Fitting a helical minibinder to an HxlR-type protein

How can a binder hold a surface where small hydrophobic side chains lie among acidic and polar groups? It must bury the nonpolar patch while leaving each polar neighbor a partner or access to water. This site, on an HTH hxlR-type domain-containing protein from Alphaproteobacteria, posed that problem along one helix and its surroundings.

Target sequence: MVSNAIELDRTRVLLDILSDRWTVPALGALCDSGGAARFNALRRALPAVSQKSLAACLRRLEMNGLVERHVFTKGRLAVEYRVTQLGHSIEAPVLALVAWSEQFGDQVDAARSRYREDALTA

The starting design, a two-helix minibinder of 69 residues: MDEAERAYRAAKRLFSRLEESFRRFLRAARRRGEEPDPEIVASYEGVRRQLRSNLRRAEREYLRALRRR

A model of the two together, with the target as the first chain:
Amino acid sequence: MVSNAIELDRTRVLLDILSDRWTVPALGALCDSGGAARFNALRRALPAVSQKSLAACLRRLEMNGLVERHVFTKGRLAVEYRVTQLGHSIEAPVLALVAWSEQFGDQVDAARSRYREDALTA
Amino acid sequence: MDEAERAYRAAKRLFSRLEESFRRFLRAARRRGEEPDPEIVASYEGVRRQLRSNLRRAEREYLRALRRR
Repeated sequence: MVSNAIELDRTRVLLDILSDRWTVPALGALCDSGGAARFNALRRALPAVSQKSLAACLRRLEMNGLVERHVFTKGRLAVEYRVTQLGHSIEAPVLALVAWSEQFGDQVDAARSRYREDALTA
Repeated sequence: MDEAERAYRAAKRLFSRLEESFRRFLRAARRRGEEPDPEIVASYEGVRRQLRSNLRRAEREYLRALRRR
């Protein structure tokens, strides 16, 4: 059994999800709306996003179990996107990564500078 | 420039964001009639411990910088 290969595949999927430009902002907007919002409310919360980009982002979030699409009626047909428990769970790891970046980013920058200087003088 | 103040403010923001995220998670579970997933709760608690330690350290450095002024 190649458990390391399975771990790398799952990590790659997660990093791909998080690297999408709109994943974190869309989850944030949903959470700010009490965990659920209609498509147009999300567009208003994210004015820089196009309709096409937001729709693609929400479909990808739904495919990965981070968001659910709910259809219901309150006098008329309505569609709402809701953050799942799994969708909520991503913010803690993200904040840990931001904390790492705040704490160690200068060391990374210094290493990059040293590498560039060494390459120029070699 | 006051690097100690910037570090303190950043640590405070991250800790506050974690606390708010946890409250929203618990509220969403309650609205759905679901028990919060204990592994997700444990994940929040682990990061809370890390961010609280960062905040306490940044606060001590900020207070030292203020005493010199």

Nothing here was measured, and all structures and effects on binding are computed predictions. Each variant was compared with its parent, the best design up to that point, and its mutations were kept only if it ranked higher. All mutations were in the binder.

The first variant combined S21→R and S43→V. In the binder's first helix, S21 lay against target E91 and hydrogen-bonded to it, while S43, in the second helix, grazed target A92 and P93. The variant ranked far lower, and no reliable binding arrangement emerged. Arginine can pair with glutamate, but it may have been too long for a space that suited serine. The valine could also have contributed.

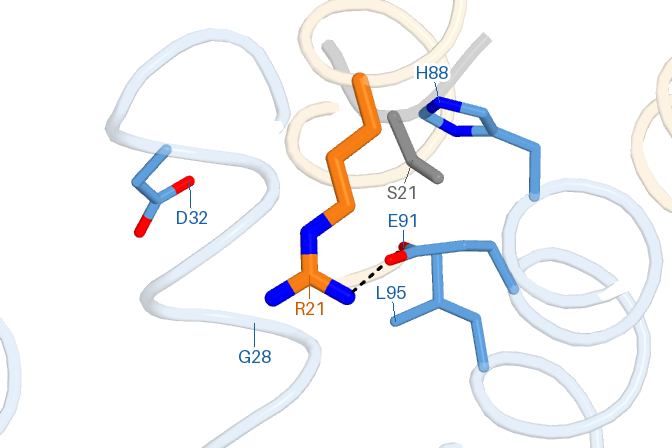
S21→R near target H88, E91 and L95, with the old side chain gray, the new one orange and target residues blue. Each close-up shows one of several predicted models, with close polar atoms joined by dashes; the text goes by what most predictions agree on, which may be fewer bonds.

E34→A removed a loop side chain that hydrogen-bonded to target Q85, and V47→M lengthened a second-helix residue resting on target A92 and A96. Predicted affinity decreased sharply. The binder could not be placed with confidence, perhaps because a polar anchor was gone or because methionine fitted poorly over the two alanines.

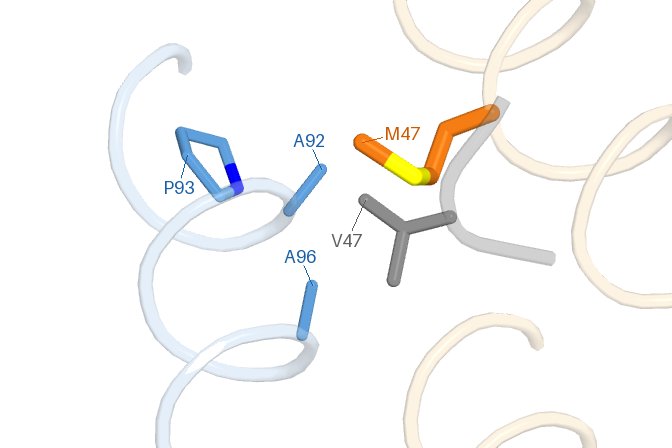
V47→M beside target A92, P93 and A96.

Next came R32→Q with Y44→F. Binder R32, ending the first helix, formed a salt bridge with target E68 and a hydrogen bond to the backbone of target V83. Binder Y44, in the second helix, covered target A92 and bonded to the backbone of target H88. The ranking was essentially unchanged, so the parent stayed. Q32 only brushed target R82 and V83, while F44 still covered A92. This suggested that the ring at position 44 mattered more than its hydroxyl.

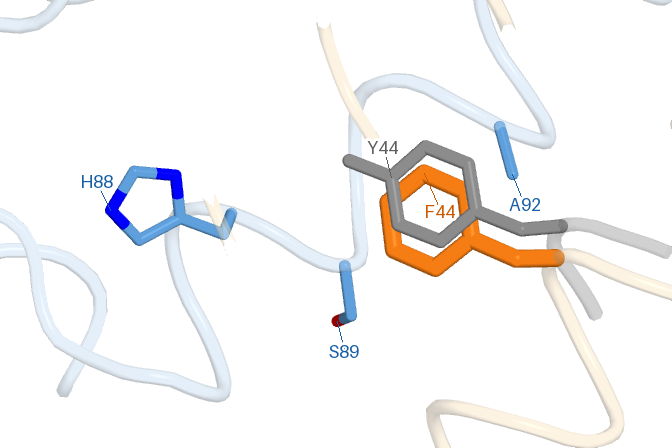
Y44→F with target H88, S89 and A92.

D37→N and E39→A removed two negative charges where the loop entered the second helix. The backbone of D37 hydrogen-bonded to target Q85, and E39 had no lasting partner on the target. The pair was computed to be unfavorable. N37 kept the backbone bond, so the contacts did not explain the loss.

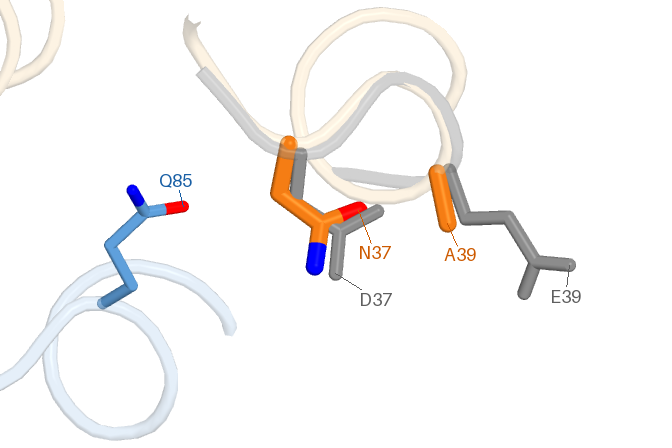
D37→N and E39→A, shown with target Q85.

Another variant joined A10→Y, D37→S and R57→T. Besides the loop's backbone bond from D37 to target Q85, the old residues made only glancing contacts, first-helix A10 with target E102 and second-helix R57 with target Q103. A large predicted loss followed, with no dependable model of the complex. Tyrosine may have crowded the interface, or serine may have loosened the loop.

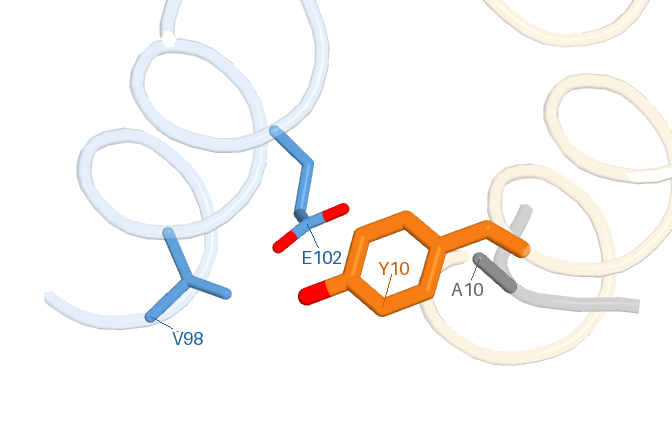
A10→Y near target V98 and E102.

L18→I and R24→N both altered the first helix. L18 sat on target A92 and L95, while R24 lay along target C31 and D32 and formed a salt bridge with the latter. Predicted affinity increased, and this variant became the parent. I18 kept the same hydrophobic partners, and N24 nestled against C31 and hydrogen-bonded to its backbone. Elsewhere, binder A10 settled onto target E102, and binder E20 came near the similarly charged target D32. A short amide may have fitted better than a flexible arginine, although isoleucine could equally have helped.

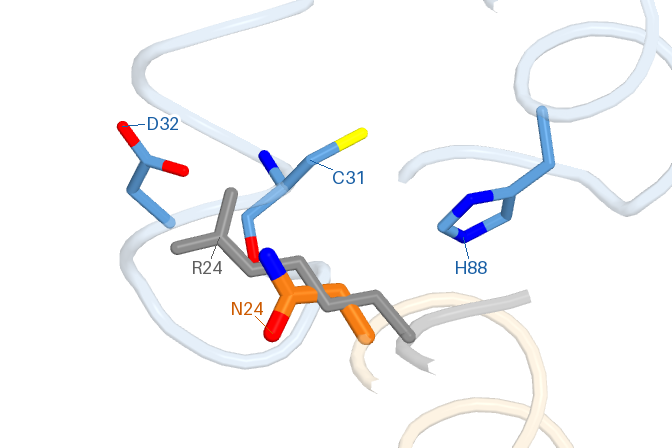
R24→N beside target C31, D32 and H88.

On this parent, R17→H was combined with Q50→Y and L51→I. First-helix R17 paired with target D32 and leaned on target L95. In the second helix, Q50 skimmed target A96, and L51 skimmed target L95 and A99. The variant scored far below the parent, and its position on the target was uncertain. Losing arginine's reach or reshaping the second helix's surface could each have been responsible.

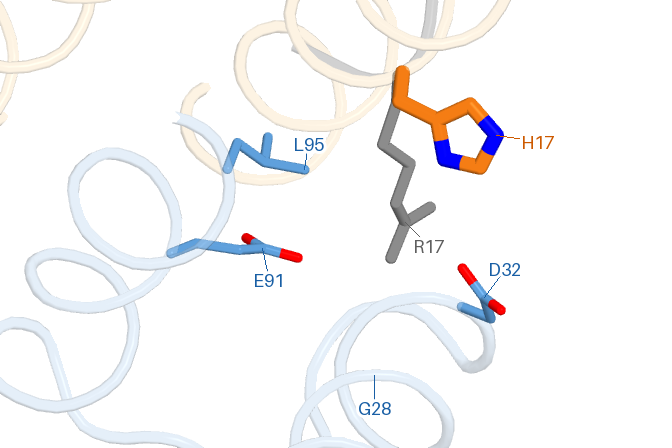
R17→H among target D32, E91 and L95.

R13→H and L14→Y changed neighbors in the first helix. R13 lightly touched target E102, whereas L14 fitted against target V98 and A99. The change was computed to be strongly unfavorable. H13 made no persistent contact, and Y14 kept V98 but exchanged A99 for E102. The tyrosine was probably too large for leucine's nonpolar seat, though its effect was not isolated.

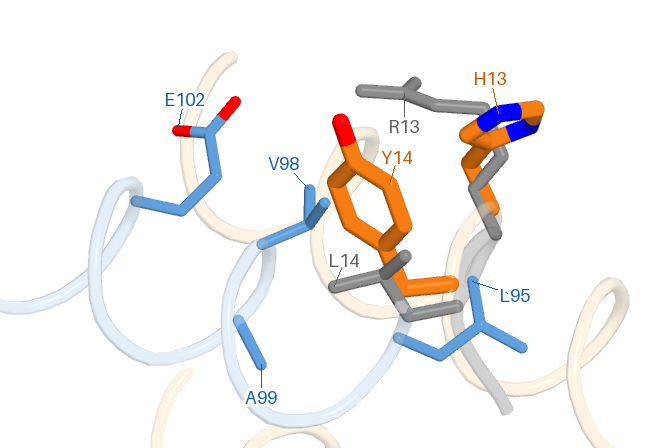
L14→Y and R13→H with target L95, V98, A99 and E102.

L14→F replaced the same leucine on target V98 and A99, while D37→E lengthened the loop residue whose backbone bonded to target Q85. This variant ranked far lower and gave no trustworthy bound structure. Both aromatic replacements at position 14 were consistent with limited room there. However, every variant that altered D37 had also lost ground, so the loop remained a possible cause.

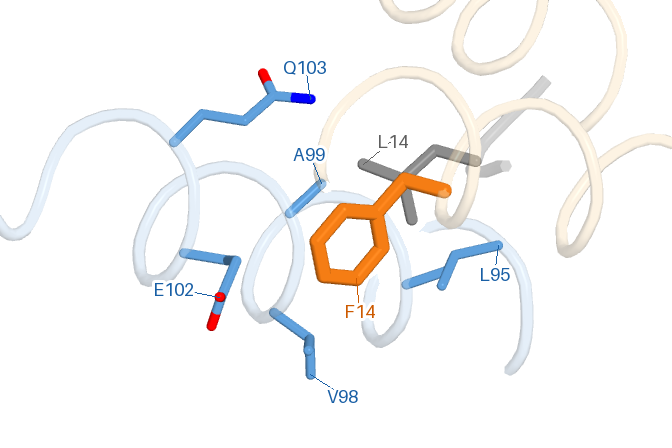
L14→F facing target L95, V98, A99 and E102.

N24→R restored the original arginine in place of the asparagine bonded to target C31, and Y44→H replaced the tyrosine touching target H88 and A92. Predicted affinity decreased. R24 regained its salt bridge with target D32, and binder A28 closed onto H88. Both new side chains kept their packing, but neither retained its predecessor's bond to the target backbone. The recovered charge pair apparently could not offset what was given up.

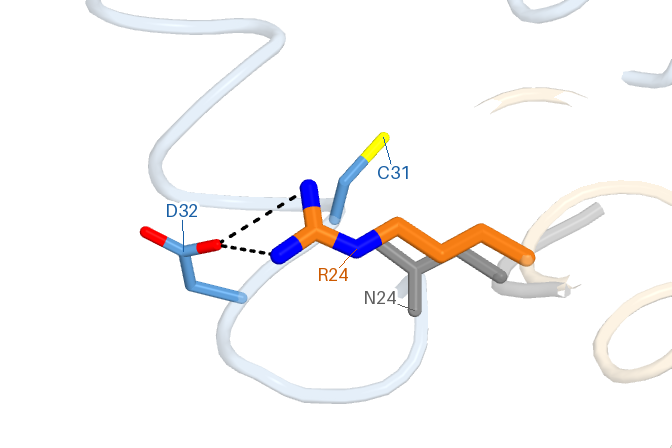
N24→R next to target C31 and D32.

In the second helix, I40→S was paired with R57→Y. I40 rested against target Q85 and S89, and R57 just reached target Q103. The result was a large predicted loss, with no well-defined placement of the binder. Serine would remove most of the nonpolar bulk beside Q85, the loop's hydrogen-bonding partner, which offered a plausible explanation without excluding the tyrosine.

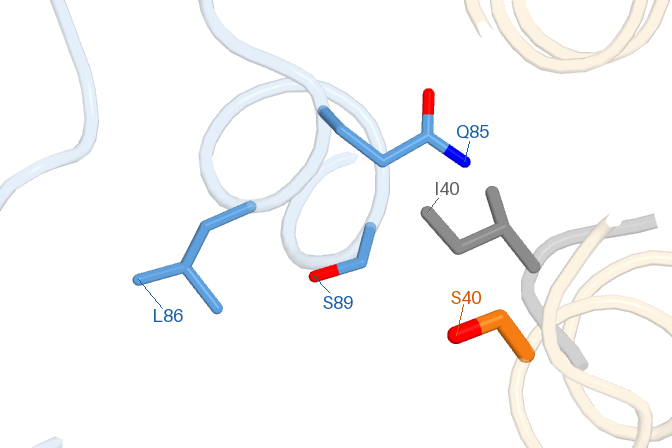
I40→S near target Q85, L86 and S89.

R32→I removed an arginine that paired with target E68 but also lay near the positive target R82. Alongside it, N54→K changed a second-helix residue that grazed target A99 and Q103. The variant scored far below the parent, and its contacts could not be assigned reliably. Since glutamine had earlier been tolerated at position 32, the lost charge seemed an insufficient explanation. Isoleucine in polar surroundings, or the new lysine, may have mattered more.

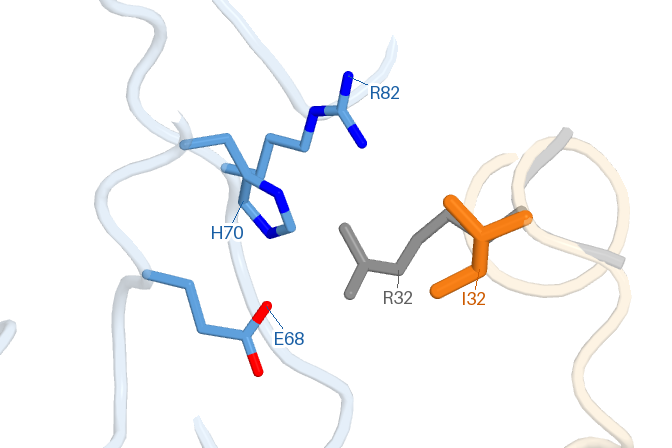
R32→I with target E68, H70 and R82.

I18→M and Y44→W changed two residues that met over target A92. I18 also touched target L95, and Y44 bonded to the backbone of target H88. Predicted affinity fell steeply, and no convincing complex was obtained. A longer chain and a larger ring may together have overfilled this space.

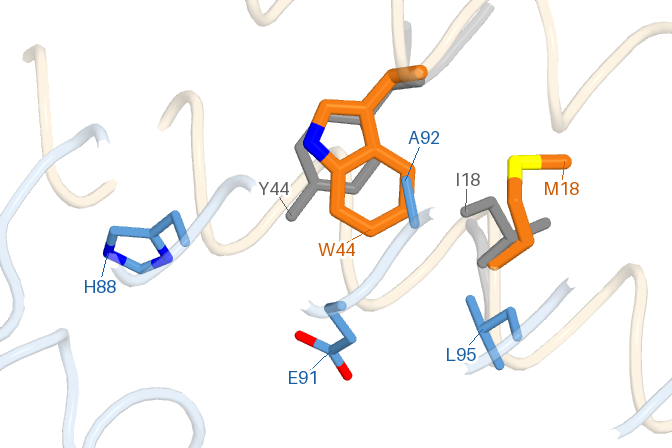
Y44→W and I18→M around target H88, E91, A92 and L95.

Y44→H was then paired with R6→K. The tyrosine contacted target H88 and A92, while R6, early in the first helix, only brushed target D106. This variant ranked lower. K6 had no stable contact, and H44 stayed on A92 without the backbone bond, although binder S21 gained packing against target E91. Phenylalanine had lacked that bond without evident cost, so histidine's smaller, more polar ring was the likelier difficulty.

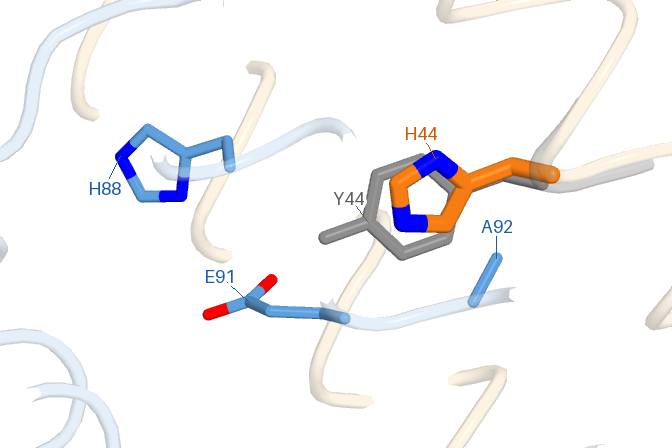
Y44→H beside target H88, E91 and A92.

N24→F and F25→Y enlarged adjacent first-helix residues. N24 bonded to the backbone of target C31, and F25 lay across target Q85 and H88. The pair was computed to be highly unfavorable. F24 shifted to target G34, and Y25 retained only H88. Binder A10, I18 and R31 also lost their respective contacts with target E102, A92 and G34, suggesting that the added bulk displaced the helix along much of its length.

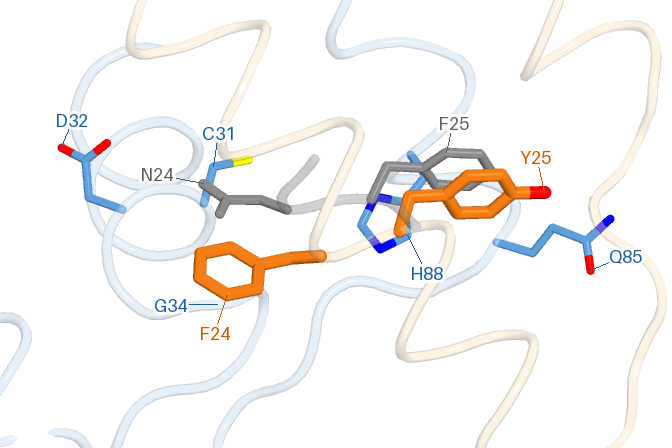
N24→F and F25→Y with target C31, D32, G34, Q85 and H88.

R17→Q, E20→R and R23→G redistributed charge on the first helix. R17 touched target L95 and paired with target D32, E20 held a negative charge near that same aspartate, and R23 had no regular target contact. The variant scored above the parent and replaced it. Q17 still lay on L95, R20 took over the salt bridge with D32, and binder S21 packed against target E91. Turning a repulsion into an attraction was the likely benefit, although none of the three mutations was tested alone.

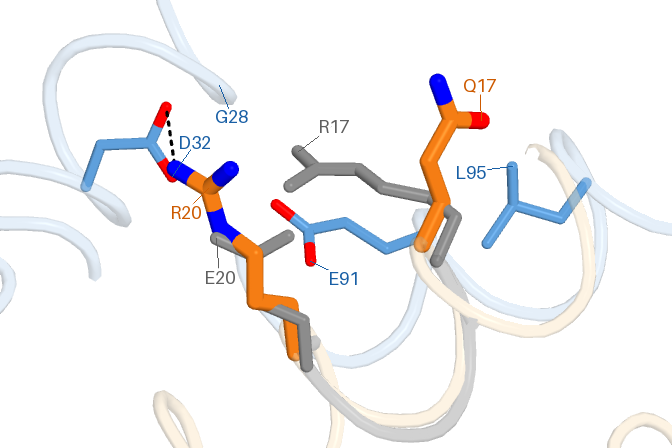
R17→Q and E20→R near target D32, E91 and L95.

The new parent received A10→S and Y44→H. A10 rested on target E102, and Y44 still contacted target A92 and the backbone of H88. There was a large predicted loss. S10 hydrogen-bonded to E102, H44 kept only A92, and binder R32 traded its bond to the backbone of target V83 for a salt bridge with target E68. Histidine at position 44 had now accompanied three losses, which implicated it, while the larger drop here may have reflected the serine or the different parent.

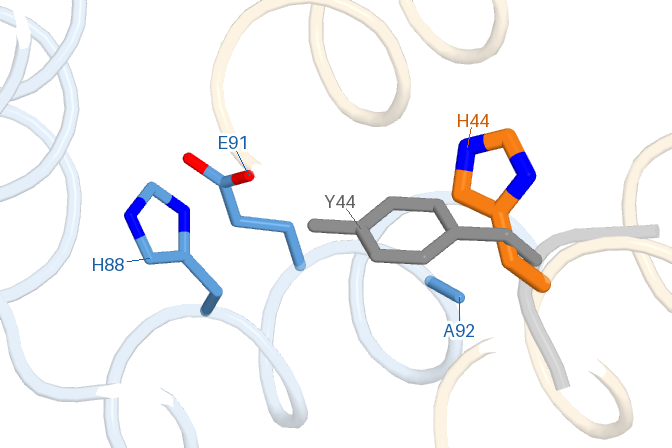
Y44→H shown against target H88, E91 and A92.

A28→T enlarged a first-helix residue in faint contact with target H88, and E59→R reversed a second-helix charge with no steady target partner. The pair gave a predicted gain and was kept. T28 lightly touched target G34, G35 and H88, while R59 remained out of contact. These contacts did not clearly explain the gain. Threonine may have filled a small gap, or the added positive charge may have complemented the acidic site from a distance.

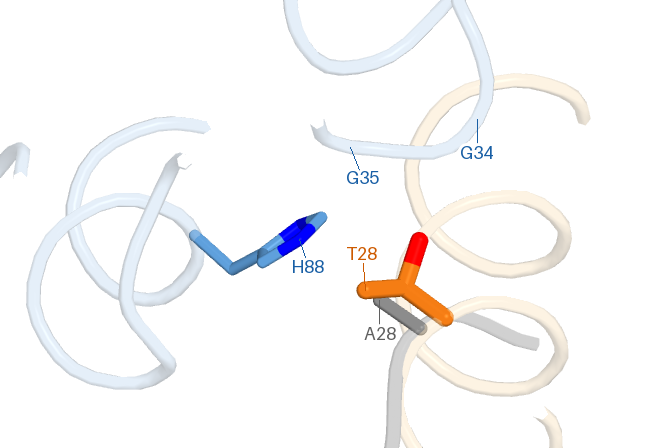
A28→T beside target G34, G35 and H88.

The best design overall carried R17→Q, L18→I, E20→R, R23→G, R24→N, A28→T and E59→R. It ranked far higher than the starting design, and its interface was predicted with confidence.

Final sequence: MDEAERAYRAAKRLFSQIERSFGNFLRTARRRGEEPDPEIVASYEGVRRQLRSNLRRARREYLRALRRR

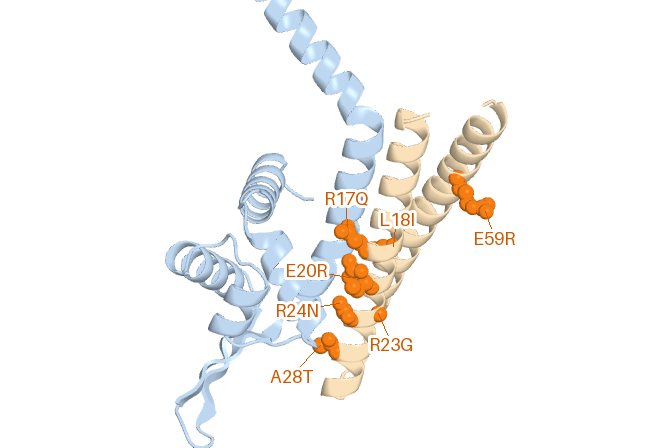
The final complex, with the target pale blue, the binder pale orange and side chains that differ from the start as orange spheres.

Taken together, the predictions favored compact aliphatic side chains at binder positions 14, 18 and 47, covering the target strip of A92, L95, A96, V98 and A99, with binder Q17 alongside. They favored a tyrosine or phenylalanine ring at binder position 44 over target A92. Binder F25 and I40 supplied nonpolar packing around target Q85, which the binder's loop held through the E34 side chain and the backbone of E35 and D37.

Around this center, the favored design met the target's acids with matching partners: binder R20 for target D32, binder R13 for target E102 and the small binder S21 for target E91. Binder N24 hydrogen-bonded to target D32 and the backbone of target C31, while binder R31 and R32 bonded to the target backbone at G34, G35 and V83. Because mutations always came in groups, the cautions are inferences. The predictions argued against extra bulk at binder positions 14, 21 and 24, histidine or tryptophan at 44, a small polar residue at 40, replacement of D37, and a negative charge facing target D32.